# Minibinder mutations against large ribosomal subunit protein uL13c

The starting design is a 68-residue minibinder that lays two helices and their connecting loop against its target, large ribosomal subunit protein uL13c.

Starting design: DEEFEKAVKYVYDFLYGEYEMFVNIAYNNDDLTDEEKEQTEENLYDDFIEEYKEYYEILKEEFEKRNQ

Target: MNKTQVPSLITSQSWYVIDAKNQKLGRMSTHISNILRGKNKPSYTPYLDTGDYVIVINSSEVSVSGNKTTQKLYRRHSGQPGGLKVETFEQLQTRLPNRIVEKSVKGMLPKGPLGRKLFTKLKVYPGPSHPHAAQKPQEYMV

Folding the sequences together gives this model.
């Protein structure tokens, strides 16, 4: 009997760990999106979920290309409010570092149900620890 | 209501600023093709609009409760 089966049943989904420390957000996000979409696999099909899980650690330490451009952006939209506090980008990154990585990756995923499914496979953590040791994740170098 | 309009404007300005930041990050990313940059910008804009709509409804409900 041949061992040929549907790729998603045979290969099982792998788990990768990416350390965000000193990584450029855009470059790292491209690698993450490619893993989530399965673009690095020979079985890649743009309309099917053939991708893997990605764990991001140290998301609080990600680097952003063009620091001047980033600083300009958050100064421009820091309008003084009626009732809500204004957060700078640096304050947001300190408080919700996962949002920065998550939103950058989400922008690179397809729209609709497939993209939402792929996004659930992204697990972002601000520090060096994550709770997925049982999955035996492989280190991925950006 | 003036207080409501100020809250809505604050949310819009904040979310629009995030959108602009991520668009700049994508356009400065040498690993994306020009087509991928354009698609990423469109995705980011749509996400901004959907998030704004969600916050708008939350604010609307919150201010309606205060005026009951």
């Amino acid at each position: 009997m041949n061992k040929t089966q549907v790729p998603s049943l045979i290969t099982s989904q792998s788990w990768y760990v990416i350390d965000a420390k000193n990584q450029k957000l855009g470059r790292m996000s491209t690698h993450i999106s490619n893993i989530l979409r399965g673009k690095n696999k020979p079985s890649y099909t743009p309309y099917l979920d053939t991708g893997d899980y990605v764990i991001v650690i140290n998301s609080s330490e990600v680097s952003v290309s063009g620091n001047k451009t980033t600083q300009k952006l958050y100064r421009r939209h820091s309008g003084q409010p009626g009732g809500l506090k204004v957060e700078t980008f640096e304050q947001l990154q300190t408080r919700l570092p996962n949002r920065i990585v998550e939103k950058s990756v989400k922008g690179m995923l397809p729209k609709g149900p497939l993209g939402r499914k792929l996004f659930t496979k992204l697990k972002v953590y601000p520090g060096p620890s994550h709770p997925h040791a049982a999955q035996k994740p492989q280190e991925y170098m950006v | 209501d003036e207080e409501f309009e100020k809250a809505v404007k604050y949310v819009y300005d904040f979310l629009y600023g995030e959108y602009e930041m991520f668009v700049n990050i994508a356009y400065n990313n040498d690993d994306l093709t020009d087509e991928e940059k354009e698609q990423t910008e469109e995705n980011l804009y749509d996400d901004f609009i959907e998030e704004y709509k969600e916050y708008y409804e939350i604010l609307k409900e919150e201010f309606e409760k205060r005026n009951q």

On helix 1, binder F14, M21, F22 and I25 meet a largely nonpolar surface. The loop lies against target G26, R27 and T30. Helix 2 crosses target G107 and pairs acidic side chains with target K39, R99, K103 and K111.

Every structure and binding outcome here is computed, not measured. Each mutant is made from the working design, the best so far, and compared with it. Residues belong to the binder unless marked as the target's.

## 1. E20P

E20, on helix 1, only grazes target L73. Could E20P cost the binder some of its grip?

Result: Yes, the predicted grip loosens sharply, and the mutant has no reliable placement on the target. Proline lacks the backbone NH that a helix uses for hydrogen bonding, so a disrupted helix is the likely cause.

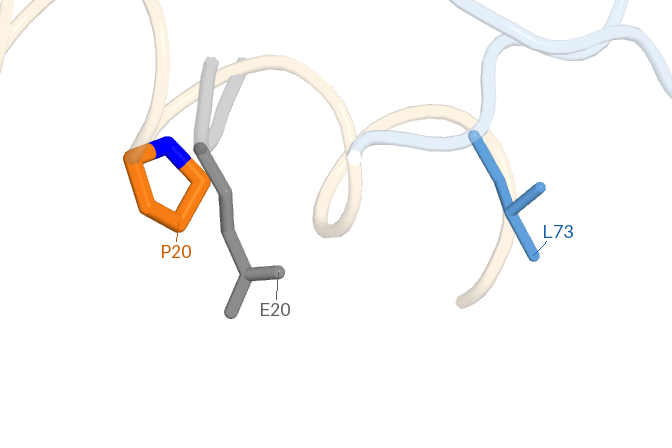
E20P near target L73, with the old side chain gray, the new one orange and the target's residues blue. Here and below, any dashes link polar atoms that lie close in one sampled model; the description keeps to bonds found in a majority of the models.

## 2. L44Y

L44, on helix 2, rests against target G107. If L44Y were the only difference, would binding remain the same?

Result: No, predicted binding would fall steeply. No dependable bound arrangement emerges. Glycine lets a helix approach closely, probably leaving too little room for a tyrosine ring.

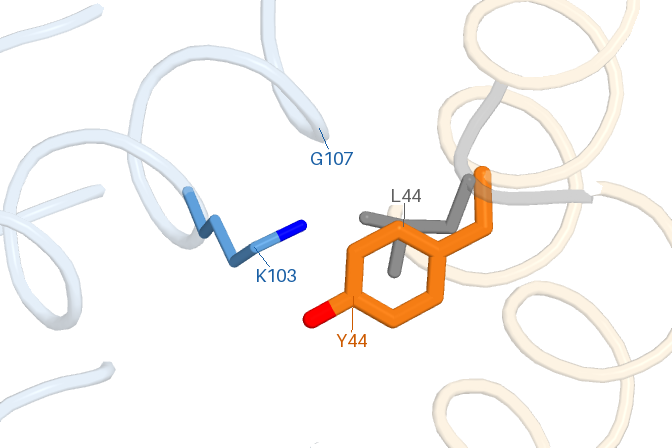
L44Y beside target K103 and G107.

## 3. N43E

N43, on helix 2, hydrogen-bonds to the backbone of target G107 and L109 and lies against target K111. Before N43E goes on the order sheet, does it hurt binding?

Result: Yes, predicted binding suffers badly, and the binder's position becomes uncertain. Asparagine can donate hydrogen bonds to backbone carbonyls, whereas charged glutamate cannot, which may explain the loss.

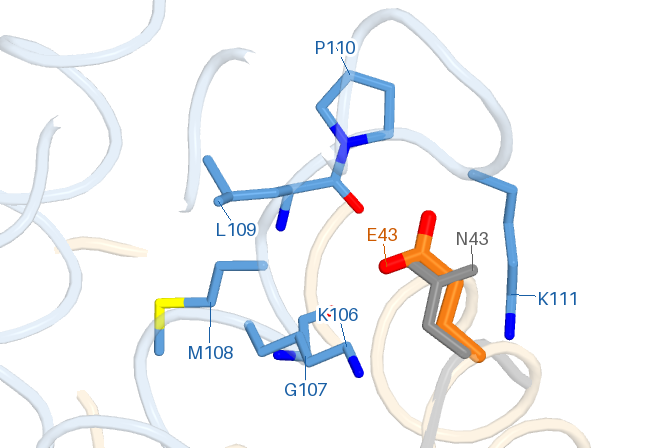
N43E overlaid on the earlier design's pose, with target G107, L109 and K111.

## 4. Y45K

Y45, on helix 2, has no lasting contact with the target. Could Y45K weaken the binder's hold?

Result: No, the predicted hold tightens, and Y45K joins the working design. K45 makes no lasting contact either, but E18 gains contact with target L73 and Y74, including a hydrogen bond to the latter. The contacts do not explain how position 45 brings this about.

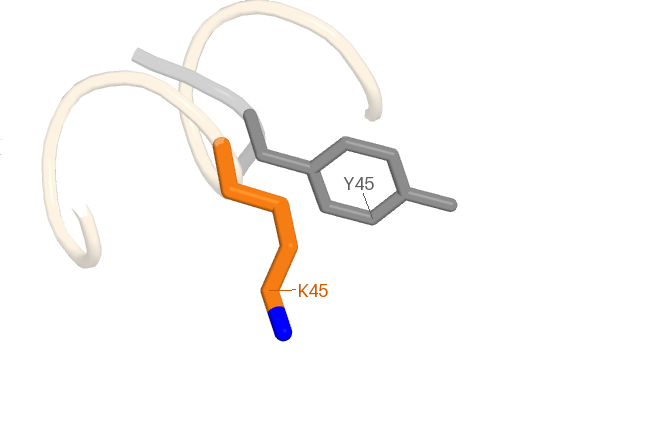
Y45K, with no target residue near enough to draw.

## 5. A7D/L59E

Neither A7 on helix 1 nor L59 on helix 2 consistently reaches the target. With only A7D/L59E changed, would binding stay the same?

Result: No, it is predicted to decrease. D7 brushes target L84, while E59 remains uninvolved. The binder shifts, separating Y10 from target P81 and F89, and E18 from target L73. Those losses may account for the decline, but neither mutation can be singled out.

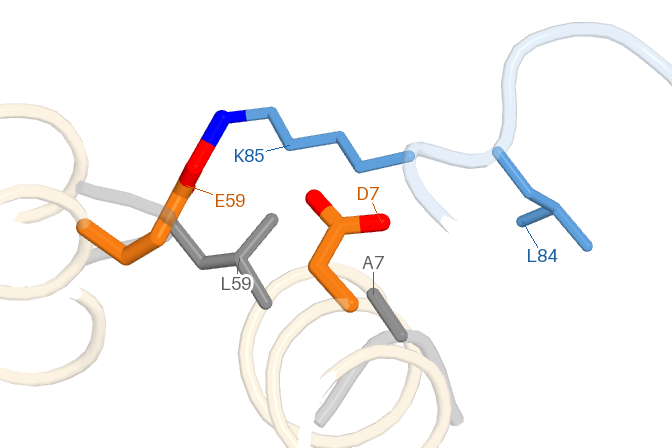
L59E and A7D, with target L84 and K85.

## 6. Y10P/L32Y

Y10, on helix 1, sits against target P81 and F89, and loop residue L32 skims target T30 and M108. Before ordering Y10P/L32Y, should we expect it to hurt binding?

Result: Yes, computed binding is far weaker. Y32 settles against target T30 and M108, and L59 reaches target L84, but P10 only grazes that leucine and E18 loses target L73. Replacing an interface ring with a helix-breaking proline is a plausible cause, though Y32 may contribute.

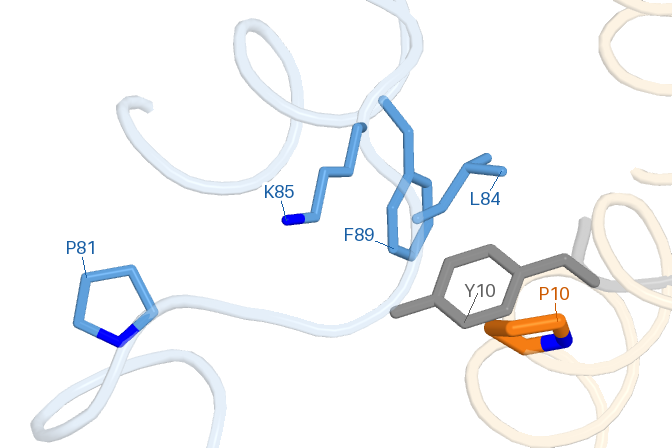
Y10P with target P81, L84, K85 and F89.

## 7. L15Q/M21N

On helix 1, L15 just reaches target R99, and M21 lies against target T70 and Y74. Could L15Q/M21N cost the binder some grip?

Result: Yes, much of the predicted grip goes, and no convincing complex forms. Both mutations trade nonpolar side chains for amides, which are costly to bury. That may be the reason, though their separate effects are unknown.

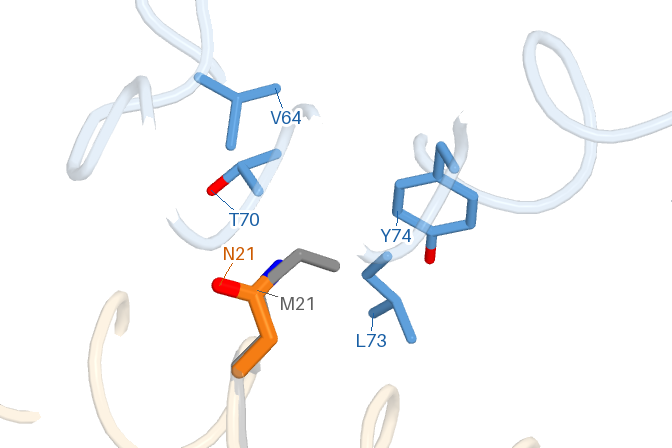
M21N overlaid on the earlier design's pose, with target T70, L73 and Y74.

## 8. Y55W/F63A

On helix 2, Y55 contacts target T88, and F63 contacts target L84. If Y55W/F63A were the only difference, would binding remain the same?

Result: Yes, predicted binding stays about level, and the pair is not kept. W55 spans target T88 and F89, while A63 loses touch with the target. Other contacts are traded: Y10, for example, moves from target P81 to V86. Gains and losses may cancel.

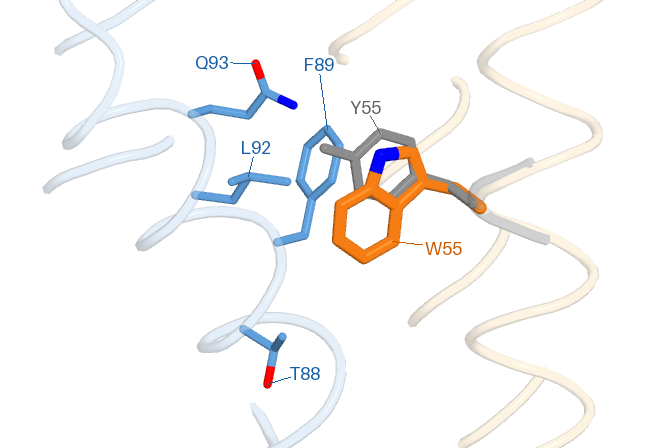
Y55W with target T88, F89, L92 and Q93.

## 9. F63Y

F63 leans on target L84 from near the end of helix 2. Before F63Y is ordered, does it harm binding?

Result: No, it is essentially neutral in the prediction, and F63 stays. Y63 makes only glancing contact with target L84, suggesting that close packing from this position matters little.

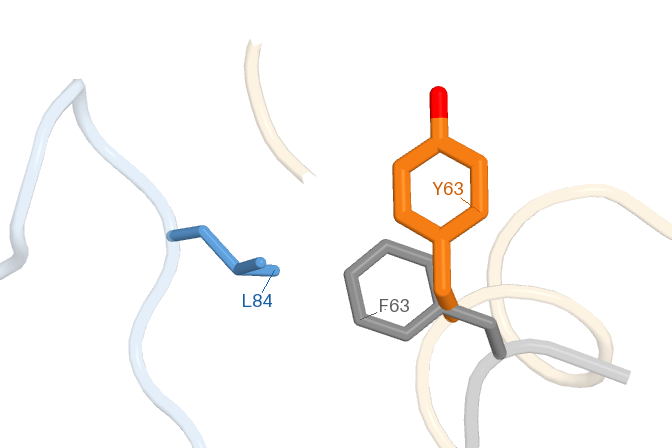
F63Y beside target L84.

## 10. Y55V

Y55 lies against target T88, in one of the target's helices. Could Y55V loosen the binder's grip?

Result: Yes, the modelled grip loosens. V55 scarcely reaches target T88 and F89. D46 gains contact with target K111, but E18 and M21 lose packing against target Y74. Valine is probably too short to replace a large ring, and it is also less suited to a helix.

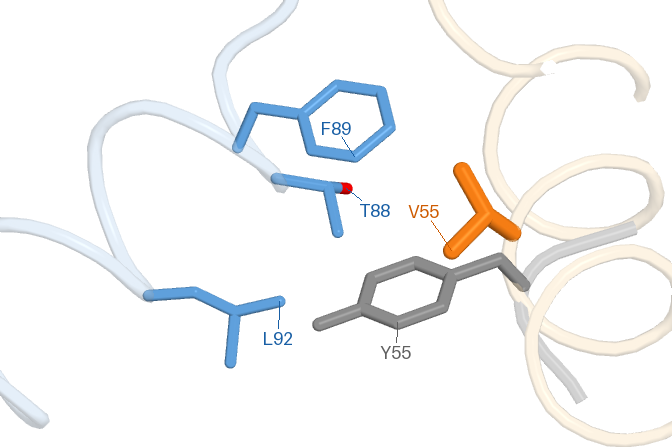
Y55V with target T88, F89 and L92.

## 11. N43D

The amide of N43 hydrogen-bonds to the backbone of target G107 and L109. With N43D as the sole change, would binding hold steady?

Result: No, predicted binding would drop greatly, leaving no trustworthy placement. Aspartate is nearly the size of asparagine yet fails as glutamate does. This points to the lost hydrogen-bond donor or the added negative charge, rather than length.

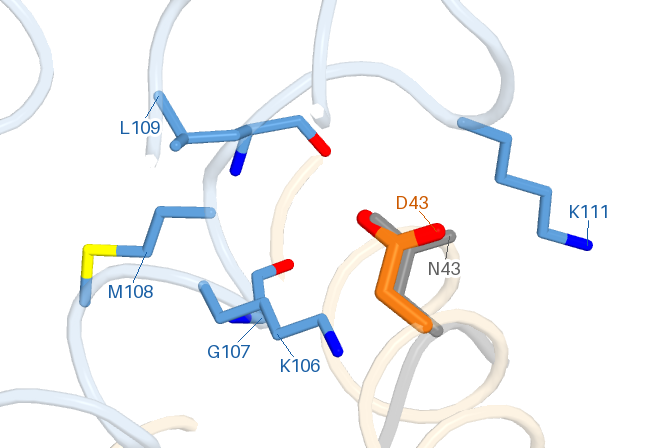
N43D overlaid on the earlier design's pose, with target G107, L109 and K111.

## 12. M21I/D47N

M21 on helix 1 meets target T70 and Y74, while D47 on helix 2 meets target K106. Before M21I/D47N goes on order, does it hurt binding?

Result: Yes, predicted binding suffers heavily. N47 still meets target K106, but the binder shifts, I21 sits against target L73, and Y10 loses target P81 and F89. Branched isoleucine may fit less well than flexible methionine, the lost charge may matter, or both.

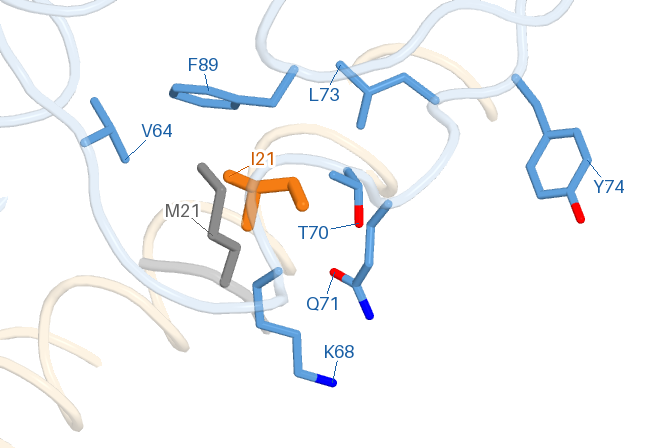
M21I with target T70, L73, Y74 and F89.

## 13. D47K

D47 sits against target K106. Could D47K cost the binder some of its hold?

Result: Yes, the predicted hold weakens severely, and the mutant cannot be placed with any certainty. Reversing the charge probably sets up repulsion with target K106 and nearby target K103.

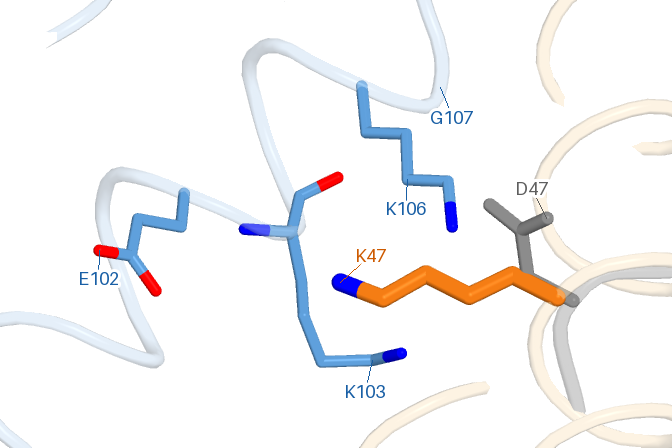
D47K overlaid on the earlier design's pose, with target K103 and K106.

## 14. E42P

E42, on helix 2, forms a salt bridge with target K111. If only E42P changed, would binding be the same?

Result: No, computed binding would be far lower, with no well-defined complex. Proline removes the charge and probably distorts the helix right beside N43.

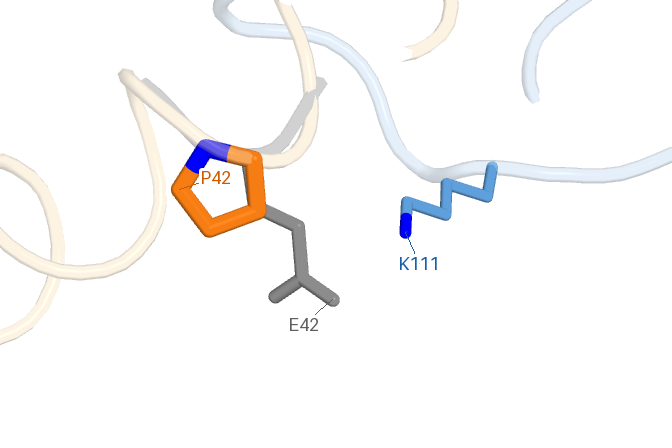
E42P overlaid on the earlier design's pose, with target K111.

## 15. F22S/E42L

F22, on helix 1, nestles against target I100, K103 and S104, while E42 pairs with target K111. Before we order F22S/E42L, does it hurt binding?

Result: Yes, predicted binding is much poorer, and the bound arrangement is unresolved. Serine likely leaves a gap in the nonpolar contact, and leucine cannot form a salt bridge. Either could drive the loss.

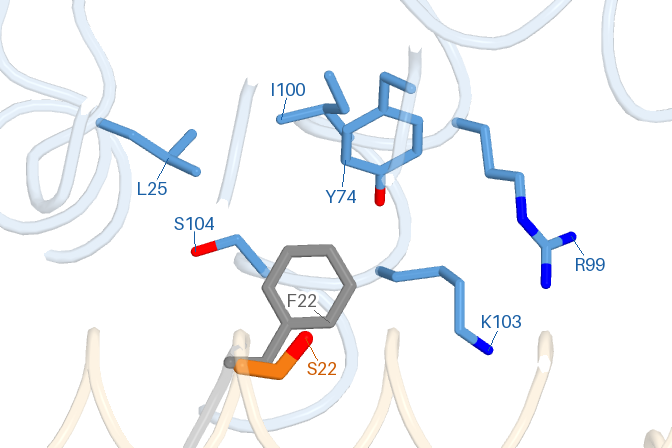
F22S overlaid on the earlier design's pose, with target I100, K103 and S104.

## 16. T40W/E51Y

On helix 2, T40 rests against target G107, and E51 forms salt bridges with target R99 and K103. Could T40W/E51Y cost the binder some grip?

Result: Yes, the modelled grip loosens drastically, and no credible placement remains. Tryptophan may crowd the target's backbone, while tyrosine gives up the charge pairing. The two effects cannot be separated here.

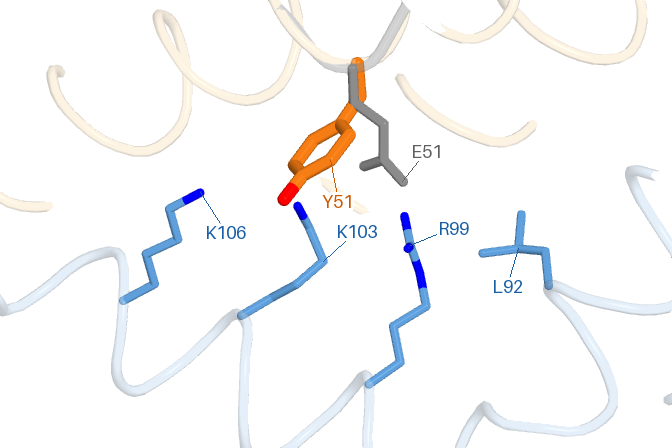
E51Y overlaid on the earlier design's pose, with target R99 and K103.

## 17. E18V

E18, on helix 1, touches target L73, hydrogen-bonds to target Y74 and forms a salt bridge with target R99. Would E18V alone leave binding the same?

Result: No, predicted binding would decrease sharply, with the binder's position left in doubt. Valine can make neither polar interaction, suggesting that this site needs glutamate's reach and charge.

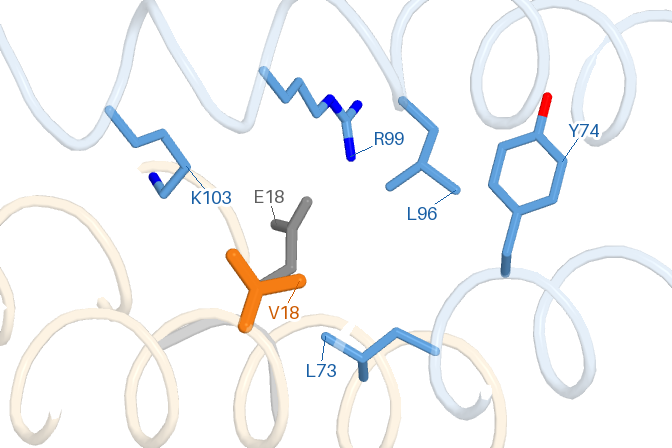
E18V with target L73, Y74 and R99.

## 18. A7D/F22L

On helix 1, A7 has no stable target contact, while F22 lies against target I100, K103 and S104. Before A7D/F22L goes on the order sheet, does it hurt binding?

Result: No, it is predicted to help, and both mutations join the working design. D7 meets target G83 and hydrogen-bonds to the backbone of target L84. L22 keeps target K103 and S104, and M21 now reaches target I100, although E18 and I58 lose some packing. The new hydrogen bond and the repacking around leucine may both contribute. Neither mutation is tested alone, and A7D fares worse when paired with L59E.

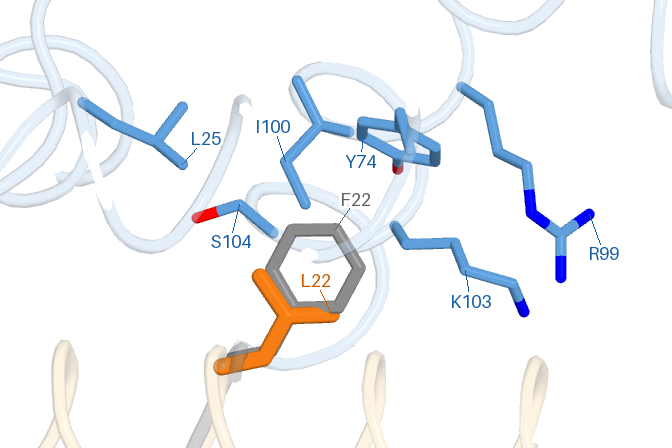
F22L with target I100, K103 and S104.

## 19. Y10M

Y10 now lies against target H77 and F89, hydrogen-bonding to that histidine's backbone and to target Q93. Could Y10M cost the binder some grip?

Result: No, the predicted grip stays about as before, and Y10 is retained. M10 keeps only the contact with target F89, so nonpolar packing may matter more here than the hydrogen bonds.

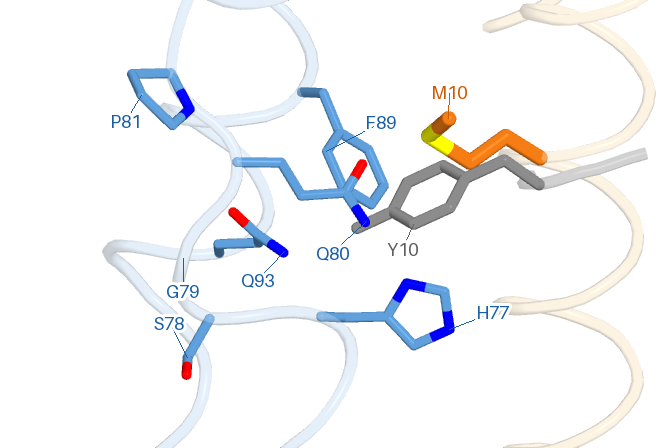
Y10M with target H77, F89 and Q93.

## The final design

The best design carries A7D/F22L/Y45K. It is predicted to bind far better than the starting design, and its interface is modelled with confidence.

Final design: DEEFEKDVKYVYDFLYGEYEMLVNIAYNNDDLTDEEKEQTEENLKDDFIEEYKEYYEILKEEFEKRNQ

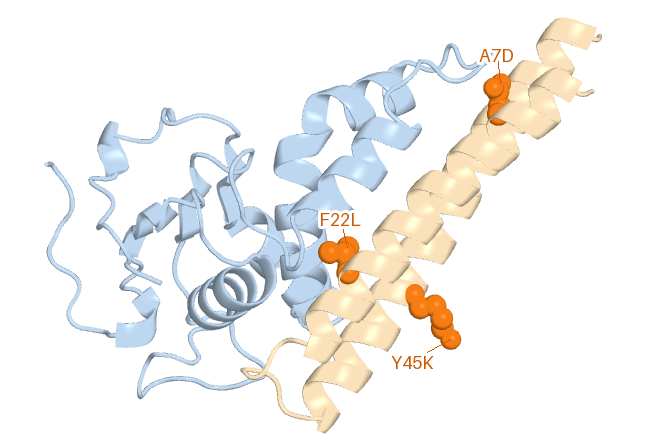
The final complex, with the target pale blue, the binder pale orange and side chains that differ from the start as orange spheres.

## What this target wants from a binder

The predictions favor acidic side chains at binder positions 18, 47 and 51, facing target R99, K103 and K106. They favor asparagine at 43, bonding to the backbone of target G107 and L109, with modestly sized neighbors at 40 and 44.

Nonpolar contact comes from methionine at 21, leucine at 22 and a large aromatic ring at 55, while position 10 accepts tyrosine or methionine. Aspartate at 7 is favored in combination with L22, and lysine at 45 helps without a lasting contact of its own. The evidence for positions 7, 21, 22, 40 and 51 comes only from paired mutations.

The predictions argue against proline within either helix, an acid at 43, a bulky ring at 44, a positive charge at 47 and valine at 18 or 55.